# Reading the interface of a sulfurtransferase minibinder

A glutamate stands at the edge of a patch of tyrosines, leucines and valines on our target, a bacterial rhodanese-related sulfurtransferase. Facing it is a helical minibinder of 68 residues. Every structure and every change in binding described here comes from computation, not from measurement.

Target: MLRERIKQMDLDFFAAGGPKIGLDAFLELWKKGEAILLDVRFEEEVELFKVGFGINIPLYKLPENLERLPKDKLIVTFCPEKVRATLAYSYLVSEGFENVKVLSASPSDIIAKVKPGFIKKLKEEKE

Starting binder: SMTKEELEKIFPGEPPEVVELAYIVYERLKRRGMNPKLFKNVKTPEEFLEALLEALAELREREAAAAQ

Folding the sequences together gives this model.
Amino acid sequence: MLRERIKQMDLDFFAAGGPKIGLDAFLELWKKGEAILLDVRFEEEVELFKVGFGINIPLYKLPENLERLPKDKLIVTFCPEKVRATLAYSYLVSEGFENVKVLSASPSDIIAKVKPGFIKKLKEEKE
Amino acid sequence: SMTKEELEKIFPGEPPEVVELAYIVYERLKRRGMNPKLFKNVKTPEEFLEALLEALAELREREAAAAQ
């Protein structure tokens, strides 16, 4: 009941205004300078595999680092398995942030998207 | 009412700071009058997070309606 209700709310009730954002939608906003990725992984994880698109603030440091978050952009939380990203989202909303979403994409989805063709298109759009 | 110890059991493979943040958010939503039934029978991290998202959505809707 609850789990299915939450999924239904994500699809029908919380469309573009809900807690989640897809990778393509995030990338379009990021290209415009309207969104950043908030990577809440530990520094050691980022050292092995950097995602980019924004900043890294490990989840445990988030309460003391809110001033590092832009006030004029969509903040999109990220981690590989969504637990930490969803907690970061919930924490930020509980702190009064209104422009926050959780990235609905895995690391493999990001890798599959960020290829030479994507980089070429990104350079062409800046021209 | 969910205790911090119960949250530790829900998040057994997570670092302590994850549990602490989860508890902080839970307590904040509780103080704002969240529907406690959303957390009935929560046993897994996924269930807890789904309940948090639902609680946030309901509180934001309630507050938006009150502002009109």

The binder meets the site mainly through helices 2 and 4. Each step makes substitutions in the working design, the best binder so far, and is compared with it. Residues belong to the binder unless marked as the target's.

## Helix 4 and its neighbours

In V18I/L53Y, V18 grazes target L59 and L87, while L53 rests against target P19, T86 and Y89. Would this variant lose grip? Yes, its predicted grip loosens. I18 meets target L59 and R84, and Y53 adds target K20 and a hydrogen bond to T86, but L49 loses target L87. Added contacts need not mean a better fit.

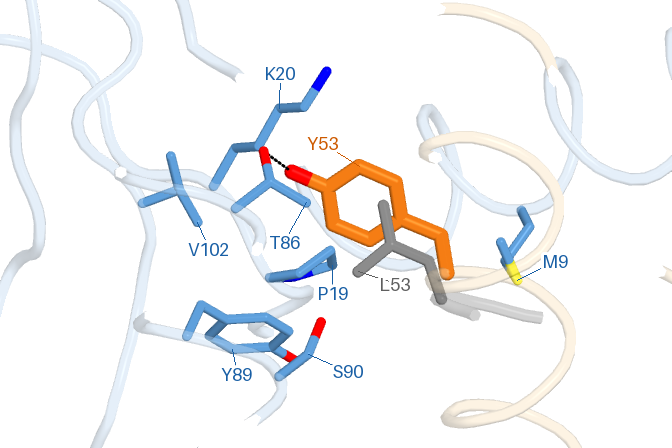
L53Y near target P19, K20, T86 and Y89, with the old side chain gray, the new one orange and target residues blue. These views use one predicted model apiece and draw its polar contacts as dashes; some don't hold up in repeat predictions, and the text doesn't count them.

L56F replaces a leucine lying against target Y89, S90 and V93. Would binding suffer? Yes, it is predicted to suffer. The variant cannot be placed reliably, perhaps because a rigid ring fits this spot poorly.

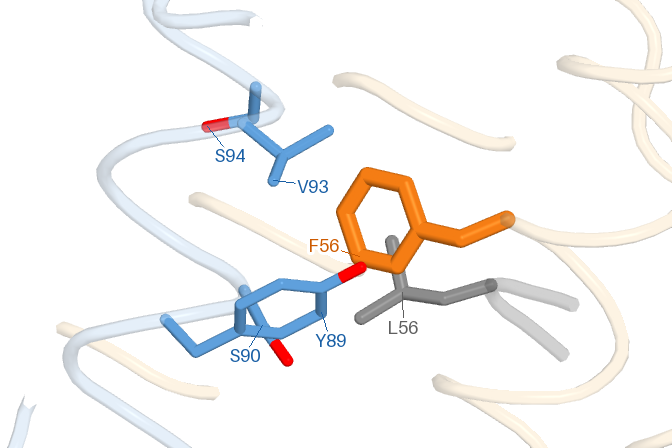
L56F beside target Y89, S90, V93 and S94.

P15M/A51D/L56F combines that phenylalanine with changes to P15, a loop residue touching target F42, and A51, which has no lasting contact. Is binding gained or reduced? Reduced, in the model. M15 adds target Y60, D51 stays free, and F56 keeps target S90 and V93. Given the previous step, F56 is a plausible culprit.

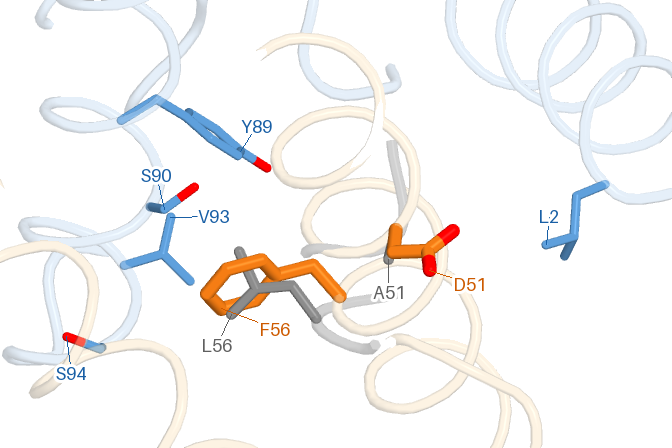
L56F and A51D with target L2, Y89, S90 and V93.

A57P replaces an alanine that just brushes target M9. Does it weaken or strengthen the grip? It is predicted to weaken it. P57 makes no stable contact, and proline, lacking a backbone amide hydrogen, probably disturbs helix 4.

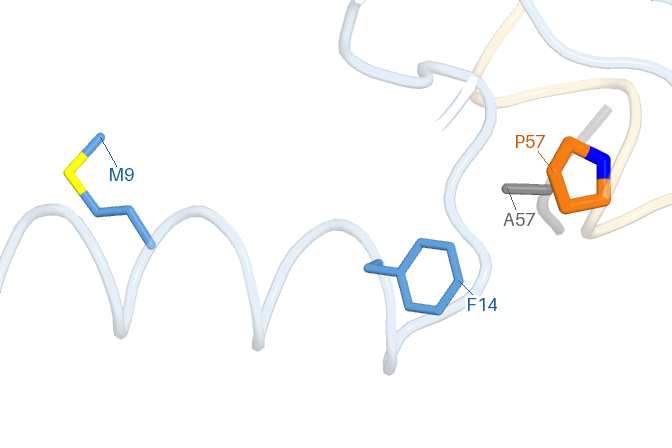
A57P near target M9 and F14.

L49F/L53Y changes both L49, nestled against target V83, T86 and L87, and L53, against target P19, T86 and Y89. Is it expected to enhance or reduce affinity? To reduce it sharply. No reliable binding position emerges. Aromatic rings a turn apart may crowd this face of the helix.

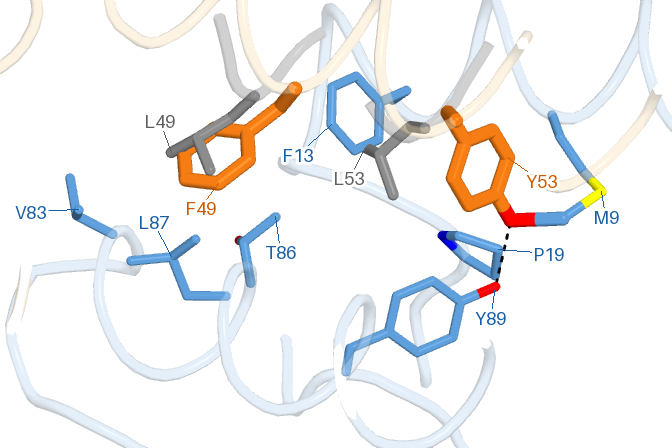
L49F and L53Y among target P19, V83, T86, L87 and Y89.

L49R/A51M/E54K alters the same L49, the free A51, and E54, which forms a salt bridge with target R5 and touches target M9. Would this variant lose grip? No, its predicted grip stays about the same. The binder shifts: R49 lies along target K82, V83 and T86, near the like charge of K20, while M51 and K54 make no lasting contact. New contacts from I24, R28 and P45 may offset the lost bridge. The variant is not kept.

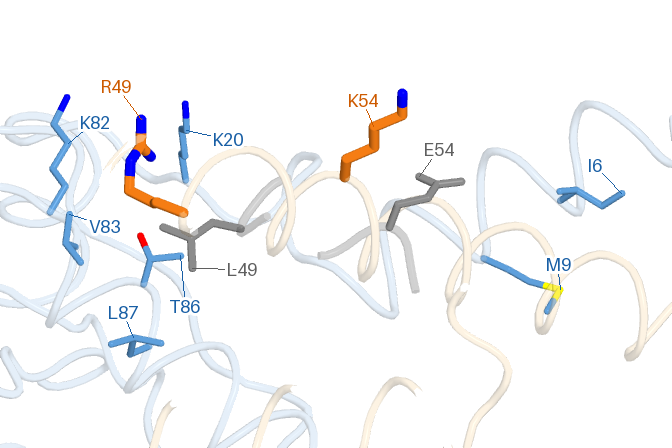
L49R and E54K with target M9, K20, K82, V83 and T86.

## The polar edge and the periphery

R28Y/E47Y replaces R28, which hydrogen-bonds to target S94 and forms a salt bridge with target E95, and E47, which has no regular partner. Would binding suffer? Yes, heavily, by prediction. The model finds no dependable pose. Losing arginine's charge is the likely cause, though this step cannot separate the substitutions.

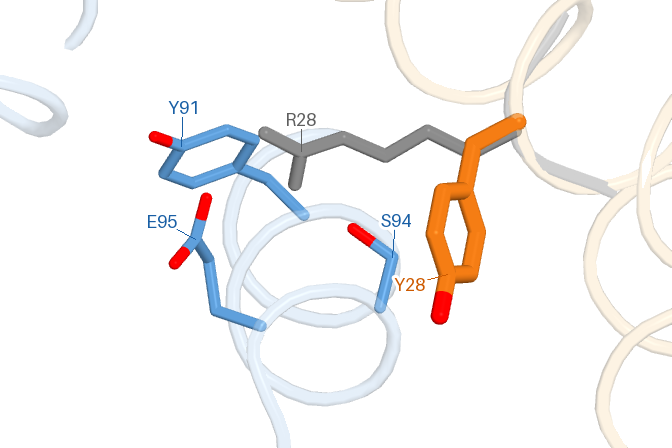
R28Y laid onto the earlier design's pose, near target Y91, S94 and E95.

T3S changes a loop residue with no lasting target contact. Is binding gained or reduced? Neither; the prediction is essentially unchanged. S3 also stays clear of the target, and the working design keeps T3.

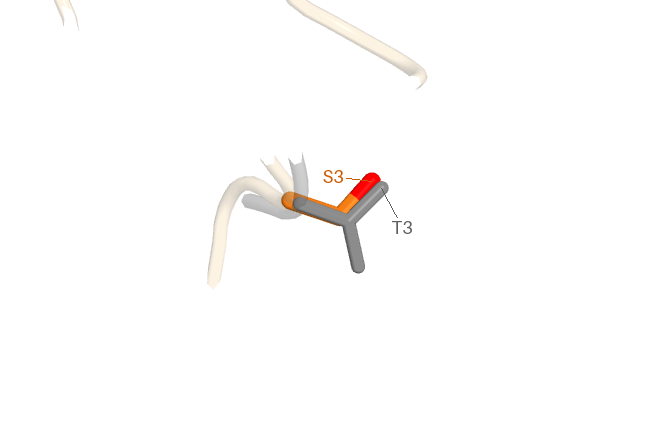
T3S, with no target residue close enough to draw.

In E14S/E50F, E14 skims target V83 and E50 touches target I6. Does the pair weaken or strengthen the grip? It weakens the modelled grip. S14 loses its contact, while F50 spreads over target L2, R5, I6 and M9. That broader contact does not explain the decline.

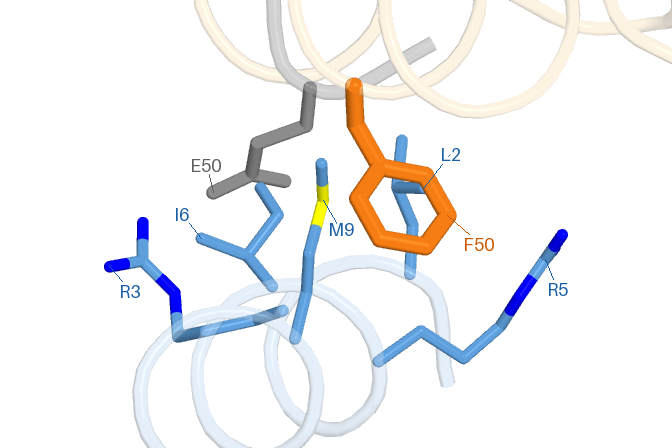
E50F beside target L2, R5, I6 and M9.

P36L/L59I changes residues in helices 3 and 4, neither in steady contact with the target. Is it expected to enhance or reduce affinity? Neither. The replacements stay off the interface too, and are not carried forward.

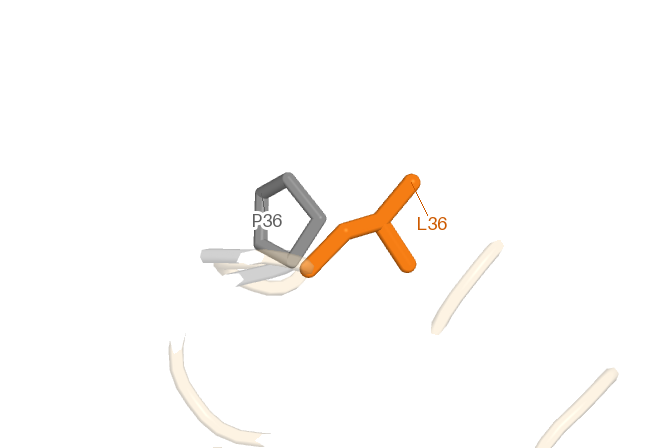
P36L, with no target residue close enough to draw.

## Across the two binding helices

In I24T/L56R, I24 grazes target Y91, and L56 lies against target Y89, S90 and V93. Would this variant lose grip? No, its predicted grip tightens, and it becomes the working design. T24 still grazes Y91, and R56 keeps only V93. P15 and V18 gain target Y60, F11 moves from target V83 to L87, and L53 leaves target P19. Flexible arginine may let the binder settle better, but neither substitution is tested alone.

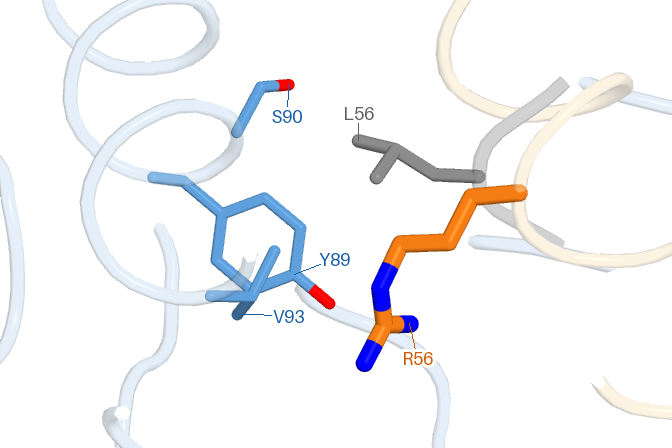
L56R beside target Y89, S90 and V93.

R28L replaces the arginine bonded to target S94 and E95. Would binding suffer? Yes, the predicted loss is large. The binder no longer docks convincingly. Leucine can form neither the hydrogen bond nor the salt bridge, and this lone substitution suggests that R28 is an anchor.

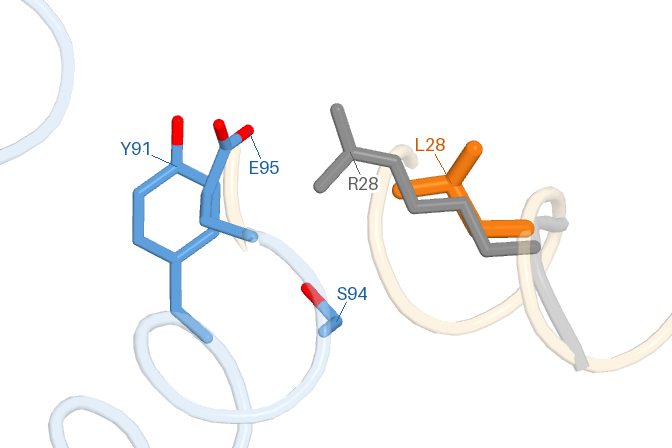
R28L laid onto the earlier design's pose, near target Y91, S94 and E95.

In E17D/V18T/E58A, E17 leans on target Y60, V18 touches target L59 and Y60, and E58 now has no steady partner. Is binding gained or reduced? Greatly reduced, in the model. No trustworthy pose remains. Shortening residue 17 and making residue 18 polar may spoil the fit around target Y60.

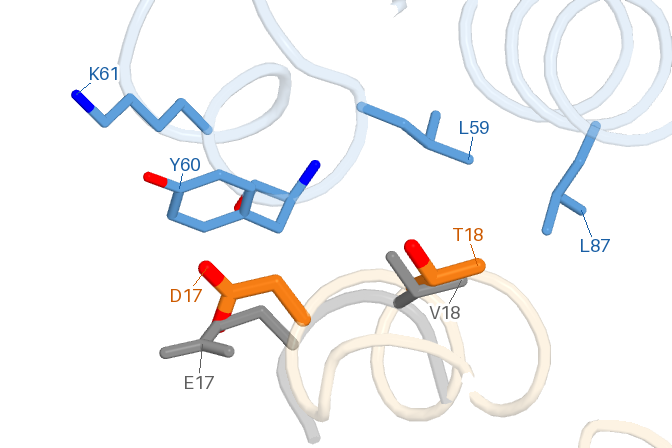
V18T and E17D laid onto the earlier design's pose, near target L59, Y60 and L87.

P36E/L53I/R60K changes L53, now against target F13, T86 and Y89, along with P36 and R60, both currently free of the target. Does it weaken or strengthen the grip? It strengthens the predicted grip, and all three substitutions join the working design. I53 only skims target T86 and S90, while E36 and K60 make no lasting contact. The contacts do not explain the gain, and no one substitution can take credit.

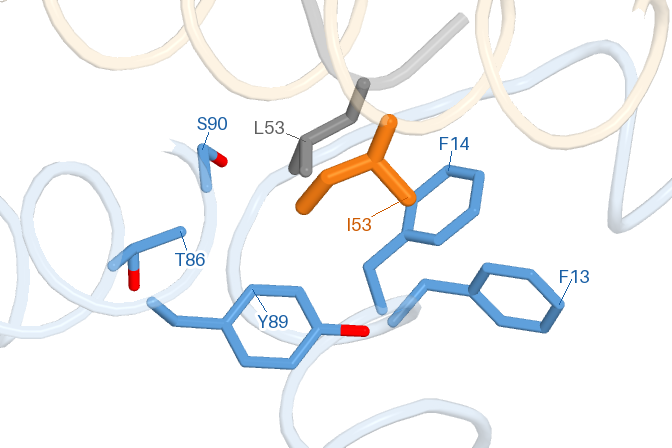
L53I near target F13, T86, Y89 and S90.

In V25I/E50Y, V25 sits against target S90, Y91 and S94, while E50 touches target M9 near the like charge of D10. Is the pair expected to enhance or reduce affinity? To reduce it severely. The complex cannot be modelled with confidence. Residue 25 may lack room for another carbon, or residue 50 may tolerate rings poorly, as E14S/E50F also hints.

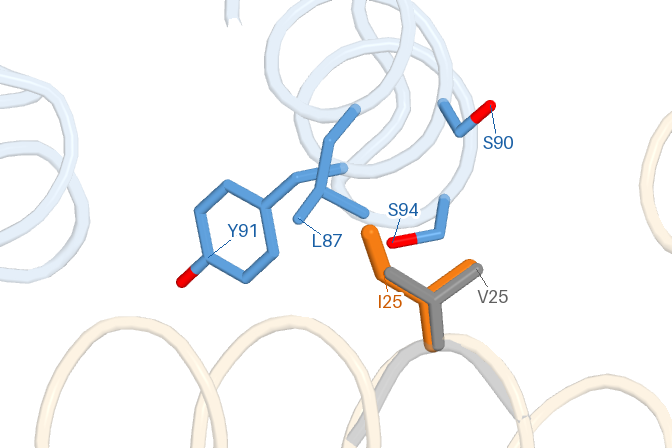
V25I laid onto the earlier design's pose, near target L87, S90, Y91 and S94.

## The start of helix 4 and the helix 2 rim

In P45T/E46L, P45 brushes target V83 and E46 rests against it. Would this variant lose grip? Yes, its predicted grip loosens greatly. No credible pose is found. Proline and glutamate both suit a helix's first turn, so replacing them may unsettle the binder itself.

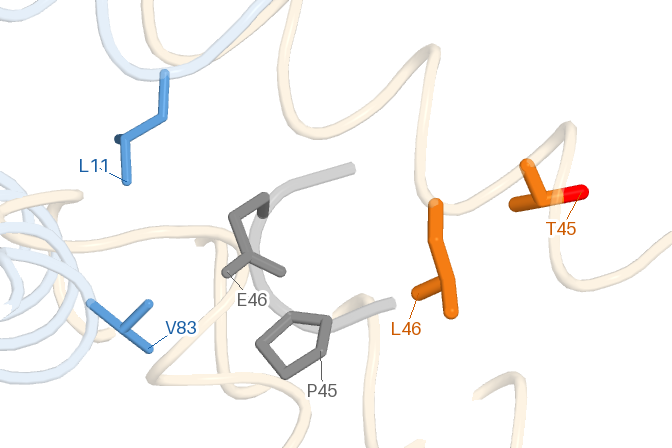
E46L and P45T laid onto the earlier design's pose, near target L11 and V83.

L49V shortens the residue touching target V83, T86 and L87. Would binding suffer? No, it is predicted to improve, and V49 enters the working design. Valine gives up V83 but keeps T86 and L87. F48 now reaches target L87, and I53 settles against target T86 and Y89. The smaller side chain probably lets its neighbours come closer.

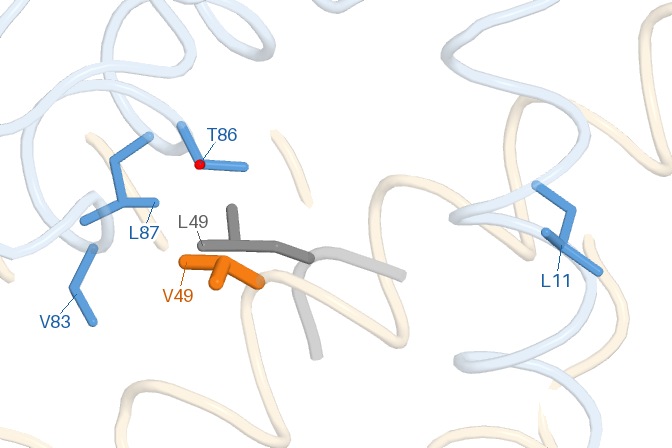
L49V beside target V83, T86 and L87.

E17D/A51V changes E17, against target Y60, and the uninvolved A51. Is binding gained or reduced? Much reduced, by prediction. D17 keeps Y60, and V51 reaches target I6. I53 trades target Y89 for P19 and A57 gains target F13, but P15 and V18 lose Y60. The binder may be tipping away from that tyrosine. E17D appears in both this setback and an earlier one, though never alone.

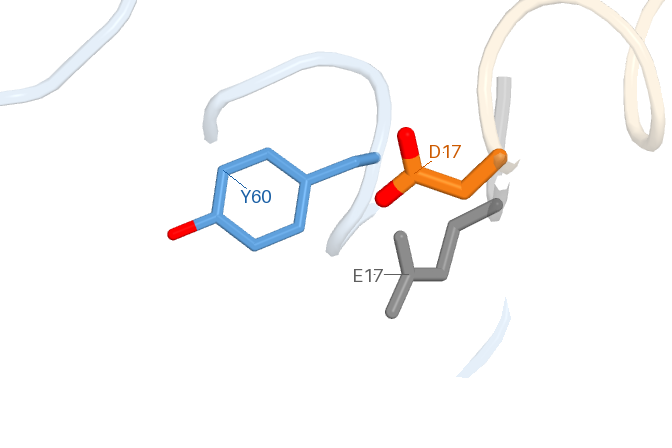
E17D beside target Y60.

## What this target wants

The best design carries I24T/P36E/L49V/L53I/L56R/R60K. Its modelled interface is confident, and it is predicted to bind far better than the starting binder.

Final binder: SMTKEELEKIFPGEPPEVVELAYTVYERLKRRGMNEKLFKNVKTPEEFVEALIEARAELKEREAAAAQ

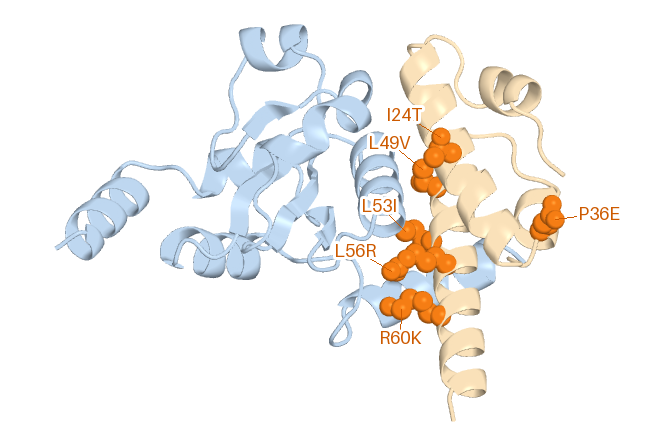
The final complex, with the target pale blue, the binder pale orange and side chains that differ from the start as orange spheres.

The predictions favor arginine at position 28, paired with target S94 and E95. Beside it, L21 and V25 cover target Y91 and its neighbours with aliphatic side chains, while P15, E17 and V18 gather around target Y60.

On helix 4, they favor compact, branched V49 and I53 over target T86, L87 and Y89, with F48 and the loop's F11 also meeting L87. They keep P45 and E46 against target V83 and a flexible R56 against target V93. Of the retained substitutions, only L49V shows its benefit alone.

The predictions argue against leucine at 28, phenylalanine at 56 and proline at 57. Less certainly, since these come only in combinations, they disfavor tyrosine at 28, aromatic rings at 49, 50 and 53, aspartate at 17, isoleucine at 25 and replacing P45 and E46 together. Overall, they favor a close fit over added bulk.